The target is bL21, a protein of the large subunit of the bacterial ribosome.

Target sequence: MFAIIELGAKQFKVSPDQVFVAEKTGNTVGSTVETKVLLLSDNNKVNIGSPALSGAKVTLKVLEDCKGEKIHGFKYKKRKNYKKSWGHRQQLQKLQVVSISG

The site lies mostly on strands, where target F2, I4, L38, L39, V46 and I48 offer hydrophobic surface alongside the charged E6 and K13. The starting design is a helical minibinder of 79 residues.

Starting sequence: GRRIIRLARKLARILQRPPSEETKKEALRVFKELVKAIREDGEDDEDSREMKEYILYRSIIRMVRKGVDPKEIQKILNQ

Folding the sequences together gives this model.
Amino acid sequence: MFAIIELGAKQFKVSPDQVFVAEKTGNTVGSTVETKVLLLSDNNKVNIGSPALSGAKVTLKVLEDCKGEKIHGFKYKKRKNYKKSWGHRQQLQKLQVVSISG
Amino acid sequence: GRRIIRLARKLARILQRPPSEETKKEALRVFKELVKAIREDGEDDEDSREMKEYILYRSIIRMVRKGVDPKEIQKILNQ
Repeated sequence: MFAIIELGAKQFKVSPDQVFVAEKTGNTVGSTVETKVLLLSDNNKVNIGSPALSGAKVTLKVLEDCKGEKIHGFKYKKRKNYKKSWGHRQQLQKLQVVSISG
Repeated sequence: GRRIIRLARKLARILQRPPSEETKKEALRVFKELVKAIREDGEDDEDSREMKEYILYRSIIRMVRKGVDPKEIQKILNQ
């Protein structure tokens, strides 16, 4: 069983209890986030949204805030000394799939 | 799998064209062949299953974004 969800501008393939990292959602650690489901696969039955499934949801729990690795493209056009990264790091959150329903 | 990859590439090329009823019908025709190739593939290791799932769901999402009717996609999957 898996679902394809849209979170921000990106899509994620998620399974029950899976932990993954995404861009910060604007929700606090410990809170839950419901997201729309683009596609749901369960027992070889595939349900396709147009563009989302109205009867399906994925509930995520925000486990922690974290910072990503330095963004390489941020510096590469500036000068030939772009190998130095500034301290800018992408703001991310670790999320866990609590439930997939639909 | 070389037939699966060839069909997935063919589908991707079709979907790069401007959306039209002819393009959508062609996409569905190639998608039907792709689904058949996936189901007939005898490789069943974890890497092969993961590749097939990736190709399948990405193809579906791309078709929906180009305006292909999800009901037509579902009919193919239910065969």

On binder helix 3, E53 forms a salt bridge with target K13, while Y57, I60 and I61 cover target I4, K13, L39 and I48. On helix 4, P70, I73, Q74 and L77 lie against target V46, I48 and S50. Every structure and binding effect here comes from computation, not measurement. Substitutions are always in the binder, and each mutant is built on and compared with the reference, the best design so far.

## Mutant 1

Put simply, E53R with I61Q is predicted to make this binder stick less tightly. No reliable bound arrangement emerges. Arginine puts a positive charge where E53 paired with target K13, and glutamine puts a polar group where I61 touched target I4. Either could be costly.

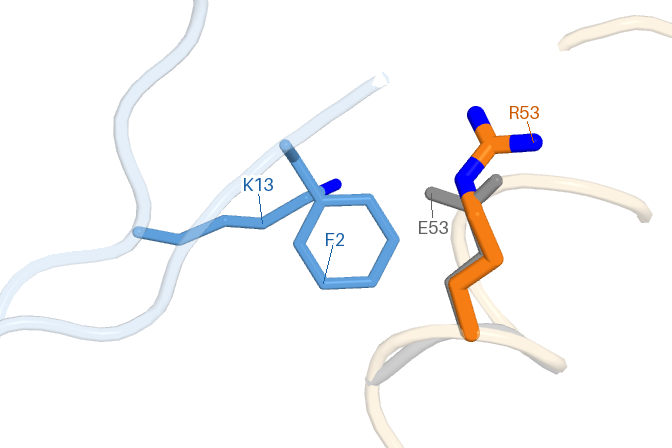
E53R overlaid on the earlier pose near target F2 and K13, with the old side chain gray, the new one orange and target residues blue. Throughout, dashed lines are the polar contacts of just the one model drawn; the discussion ignores those that don't recur across predictions.

## Mutant 2

Introducing E50N, Y54M and L77V is expected to raise binding greatly. Positions 50 and 54 on helix 3 make no lasting contact before or after. The shorter V77 still touches target V46, while binder Q74 gains contacts with target N47 and I48, including a hydrogen bond to the I48 backbone. Perhaps valine lets helix 4 settle better, though its share cannot be separated. This becomes the reference.

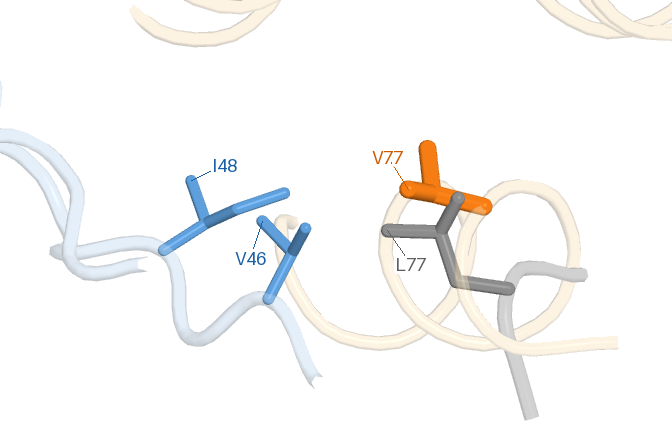
L77V beside target V46 and I48.

## Mutant 3

The modelled interface after E53R, I60L and R65K is far less stable. The binder finds no dependable placement. In the reference, E53 and R65 form salt bridges with target K13 and E6, and I60 rests on target L39 and I48. The charge reversal is the natural suspect, since the other two changes are conservative.

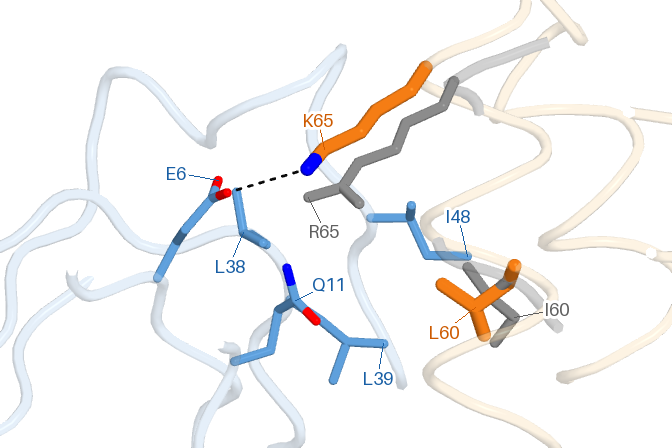
I60L and R65K with target E6, Q11, L38, L39 and I48.

## Mutant 4

It would seem that I5R and T23R leave predicted affinity about where it was. These positions, on helices 1 and 2, have no steady hold on the target in either form. Binder I61 picks up target L38, but the reference stands.

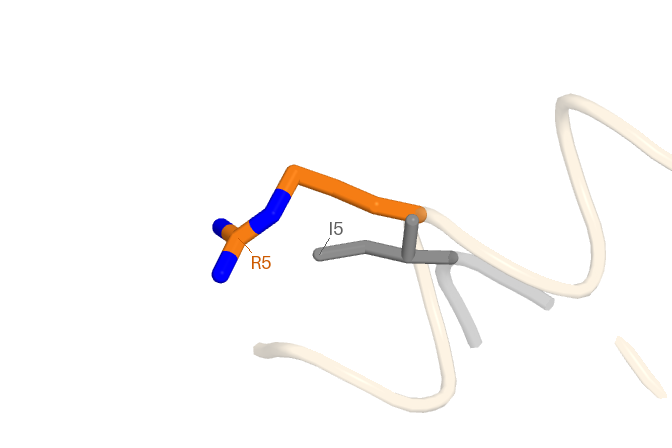
I5R, with no target residue close enough to draw.

## Mutant 5

The E53D, P70L and N78W variant's computed engagement with the target fades sharply. Its pose is uncertain. Aspartate keeps the charge but may fall short of target K13, and leucine replaces the compact ring against target I48 and S50. Bulky tryptophan replaces N78, which touches target K45 and V46 and hydrogen-bonds to the V46 backbone.

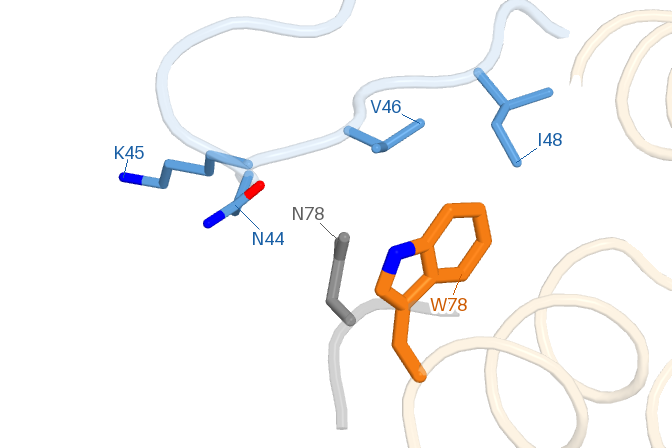
N78W near target N44, K45, V46 and I48.

## Mutant 6

Should the binder carry R58K, P70Y and Q74R, its predicted affinity will fall steeply. No convincing complex forms. R58 had no regular contact, so suspicion falls on helix 4, where two larger side chains may crowd target I48 and disturb the backbone hydrogen bond from Q74.

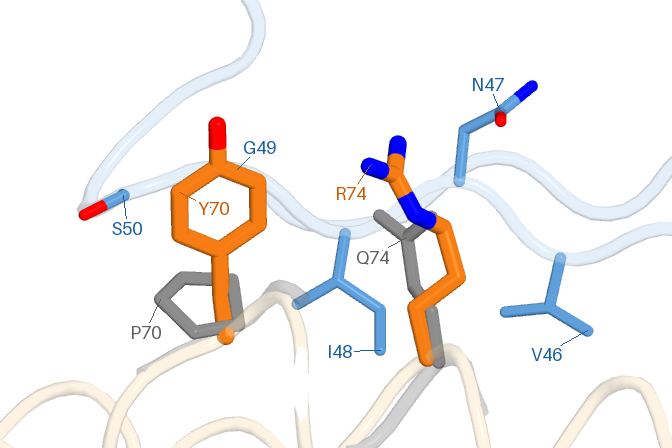
P70Y and Q74R along target V46 to S50.

## Mutant 7

Put simply, E53Y, V77A and N78G make the modelled binder stick far less tightly. It has no well-defined position. Tyrosine cannot form the salt bridge to target K13, and alanine and glycine strip away most of what met target V46, so both contacting helices probably suffer.

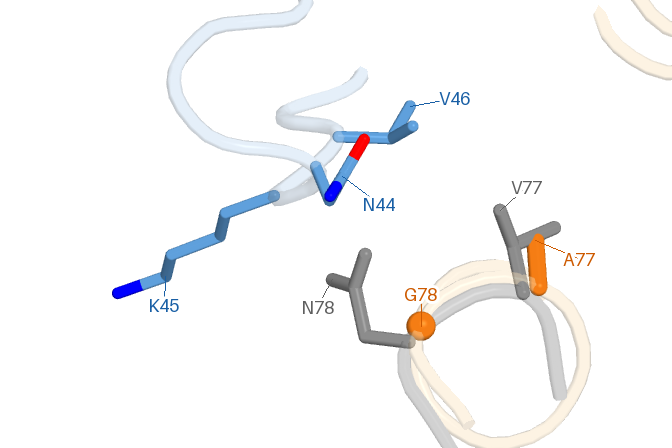
V77A and N78G overlaid on the earlier pose near target N44, K45 and V46.

## Mutant 8

Introducing I73V and N78A is predicted to lower binding substantially. V73 still reaches target I48, but A78 loses the asparagine's contacts with target K45 and V46. Binder Q74 also shifts its hydrogen bond from the backbone of target I48 to that of V46. Exposed strand backbone needs polar partners, and one amide seemingly cannot do the work of two.

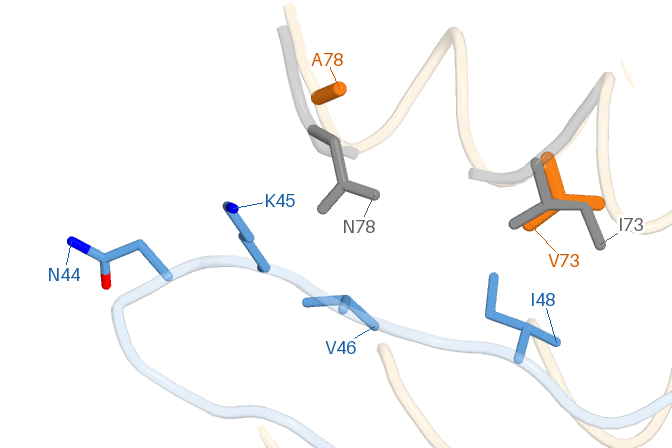
I73V and N78A with target N44, K45, V46 and I48.

## Mutant 9

The predicted interface after N50E, P70A and Q74N is much less stable. Position 50 has no steady partner either way, and A70 keeps target I48 but loses target S50. N74, one carbon shorter than glutamine, only grazes target V46 and I48 and lacks the backbone hydrogen bond, suggesting that reach matters.

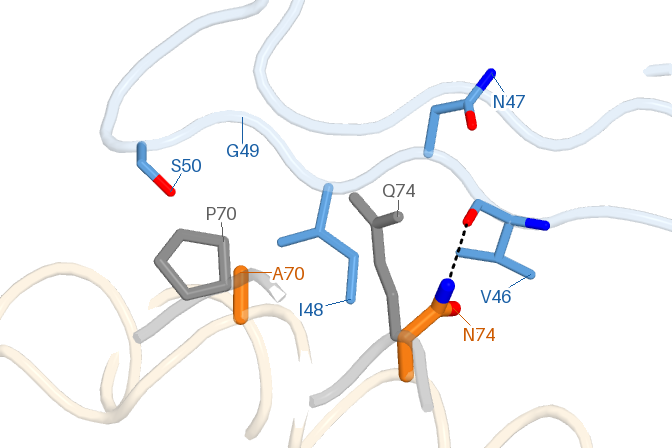
P70A and Q74N along target V46 to S50.

## Mutant 10

It would seem that E43D, P70A and I73L leave computed affinity higher. Loop position 43 stays out of contact, A70 again holds target I48 without S50, and L73 merely brushes I48. Binder Q74, however, adds contact with target V46 and a hydrogen bond to target N47, which may explain the gain. P70A is thus unlikely to explain mutant 9 by itself. This is the new reference.

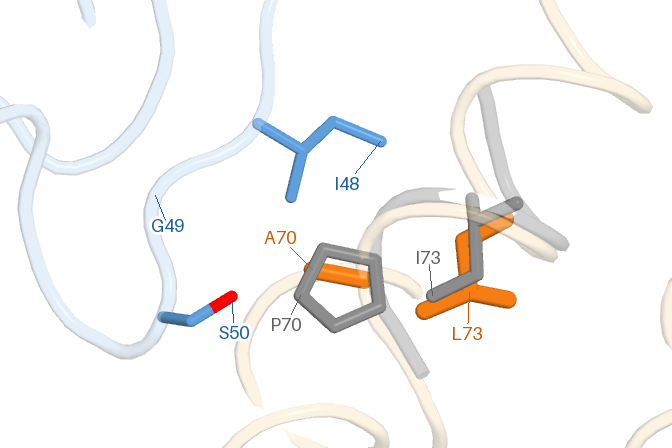
P70A and I73L beside target I48, G49 and S50.

## Mutant 11

The S20T, K32R and D47R variant's engagement likely remains steady in the prediction. These positions, in a loop, helix 2 and helix 3, make no lasting target contact before or after, which probably explains why even a charge reversal is tolerated. The reference stays.

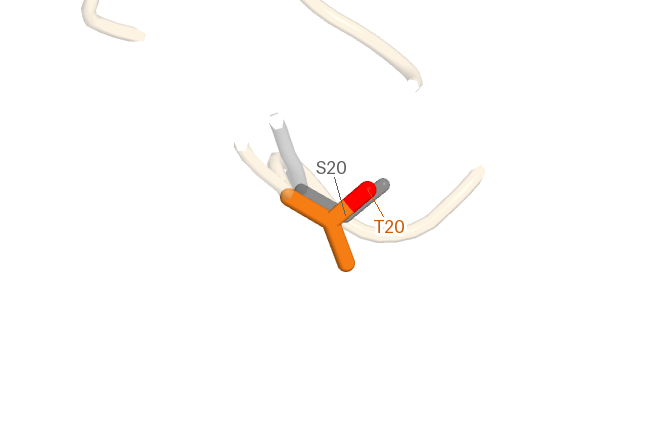
S20T, with no target residue within drawing range.

## Mutant 12

Should the binder carry Y57K, R65L and N78H, its affinity is expected to drop sharply. The model cannot place it reliably. Lysine puts a charge where the Y57 ring covered target F2, I4 and L39, leucine cannot pair with target E6, and histidine replaces the amide bonded to the target V46 backbone. Any could contribute.

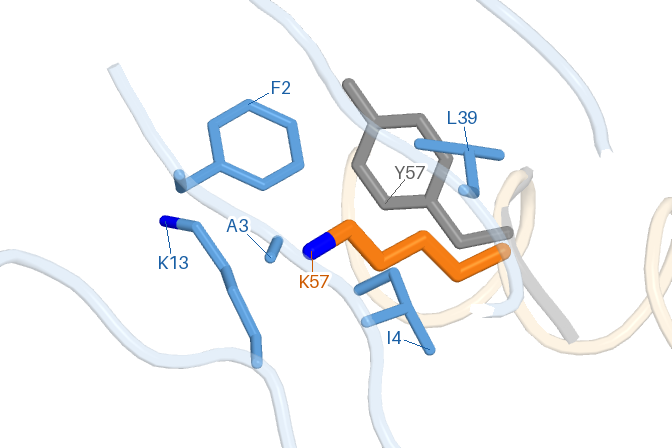
Y57K overlaid on the earlier pose among target F2, I4, K13 and L39.

## Mutant 13

Put simply, G1S, I5R and D47R leave the binder sticking much as before in the model. Neither the old nor the new residues engage the target, echoing mutants 4 and 11. None is carried forward.

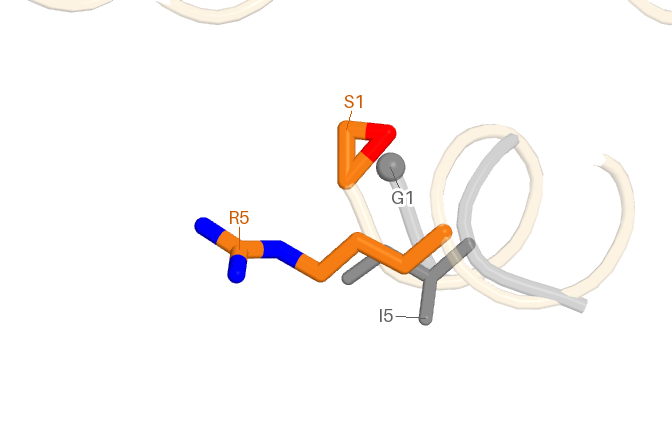
G1S and I5R, with no target residue near enough to show.

## Mutant 14

Introducing I61V, R65Y and N78D is expected to lower binding greatly. V61 keeps target I4 but loses L38. Y65 trades the salt bridge with target E6 for a hydrogen bond and touches target L38 and P51. D78 scarcely meets target V46, perhaps because aspartate cannot donate a hydrogen bond as asparagine does. Binder Y57, V64 and A70 gain contacts, apparently without compensating.

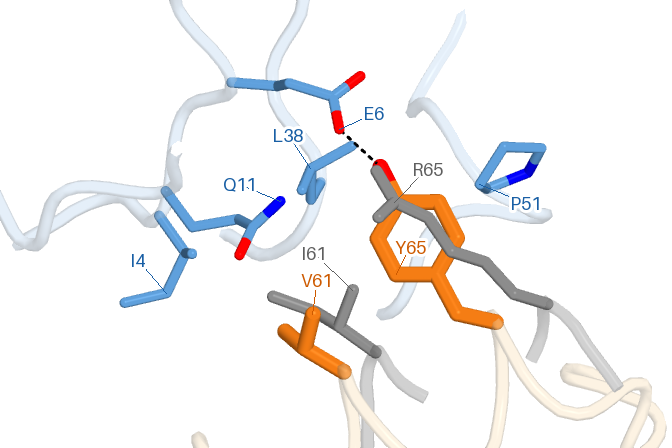
I61V and R65Y with target I4, E6, Q11, L38 and P51.

## Mutant 15

The computed interface after R65H, A70H and L73A is plausibly less stable. H70 spreads over target I48, G49 and S50, and A73, like leucine, only skims I48. But the shorter, mostly neutral H65 loses the salt bridge to target E6, and binder Q74 loses its hydrogen bond to target N47. These losses may outweigh the added surface.

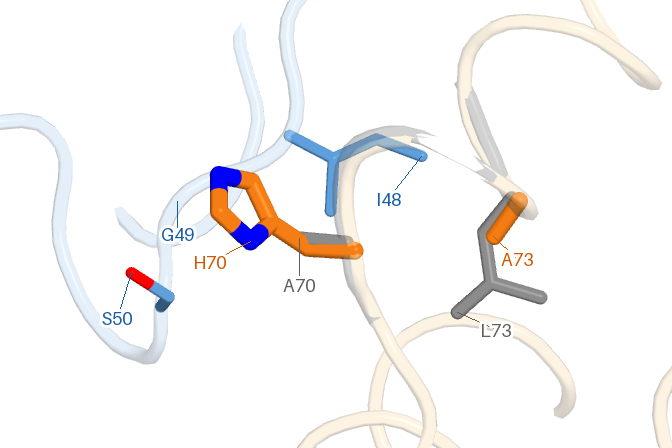
A70H and L73A beside target I48, G49 and S50.

## Mutant 16

It would seem that F31L and K36R leave predicted affinity higher. Both sit on helix 2, without steady target contact before or after. Binder N50 gains a hydrogen bond to target K13, while I60 loses target L39 and Q74 gives up the contacts added in mutant 10. The contacts do not clearly explain the improvement. This becomes the reference.

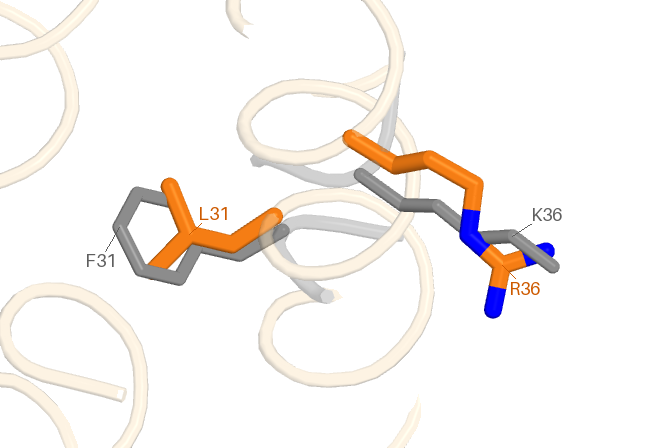
F31L and K36R, with no target residue close enough to draw.

## Mutant 17

The A70P and V77L variant's modelled engagement likely fades. Both restore starting residues: P70 regains target S50, L77 still meets target V46, and binder L73 sits more fully on target I48. Yet binder N50 loses its bond to target K13, so extra bulk on helix 4 may shift the whole binder.

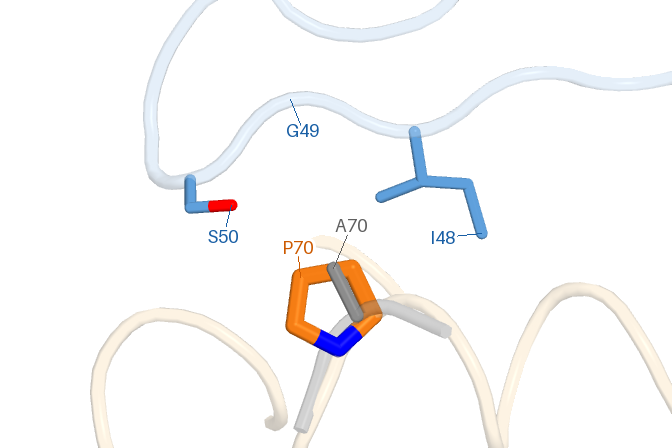
A70P next to target I48, G49 and S50.

## Mutant 18

Should the binder carry R58K, R65K and Q74L, its predicted affinity will fall markedly. K58 gives up only a faint touch on target Q11, and K65 preserves the salt bridge to target E6. L74 still touches target I48 but cannot hydrogen-bond to its backbone and loses target N47, making it the likeliest cause. Binder N78 also loses target K45.

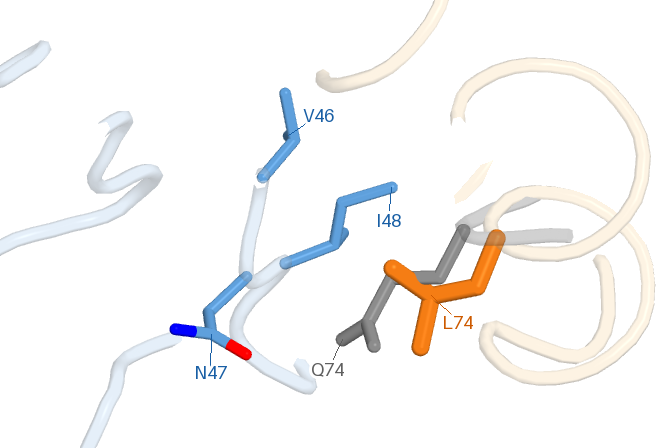
Q74L against target V46, N47 and I48.

## Mutant 19

Put simply, Y57F, V64N and Q74W are predicted to make the binder stick far less tightly. F57 keeps target F2, I4 and L39 and adds V46. N64 hydrogen-bonds to target S50, which valine only grazed. W74 bonds to the target V46 backbone but loses the glutamine's contacts with target N47 and I48, a plausible source of the decline.

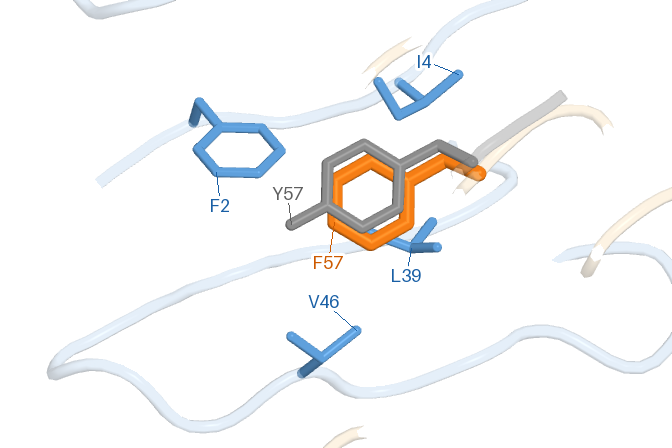
Y57F among target F2, I4, L39 and V46.

## What the target wants

The best design is mutant 16, predicted to bind far better than the start. It carries F31L, K36R, E43D, E50N, Y54M, P70A, I73L and L77V.

Final sequence: GRRIIRLARKLARILQRPPSEETKKEALRVLKELVRAIREDGDDDEDSRNMKEMILYRSIIRMVRKGVDAKELQKIVNQ

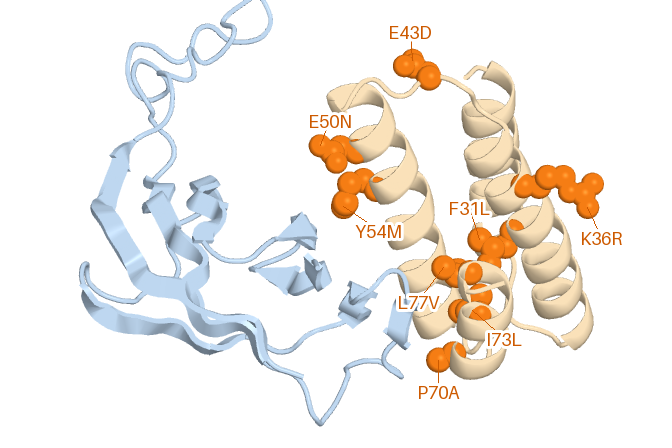
The final complex, with the target pale blue, the binder pale orange and side chains that differ from the start as orange spheres.

Substitutions always came in groups, so single-position preferences are inferences. On binder helix 3, the predictions favor a hydrophobic center: an aromatic ring at 57 over target F2, I4 and L39, with isoleucines at 60 and 61 against target I48, I4 and L38. Complementary charges flank it, with E53 facing target K13, supported by N50 and M54, and R65 facing target E6.

On helix 4, they favor compact A70 and V77 against target I48 and V46, with the amides Q74 and N78 hydrogen-bonding to the backbone of those same target residues. Every mutant that replaces E53, Q74 or N78 is predicted to bind less well. The predictions therefore argue against losing those amides, removing the paired charges, putting polar groups into the hydrophobic center, or adding bulk at 70 just to touch more of the target.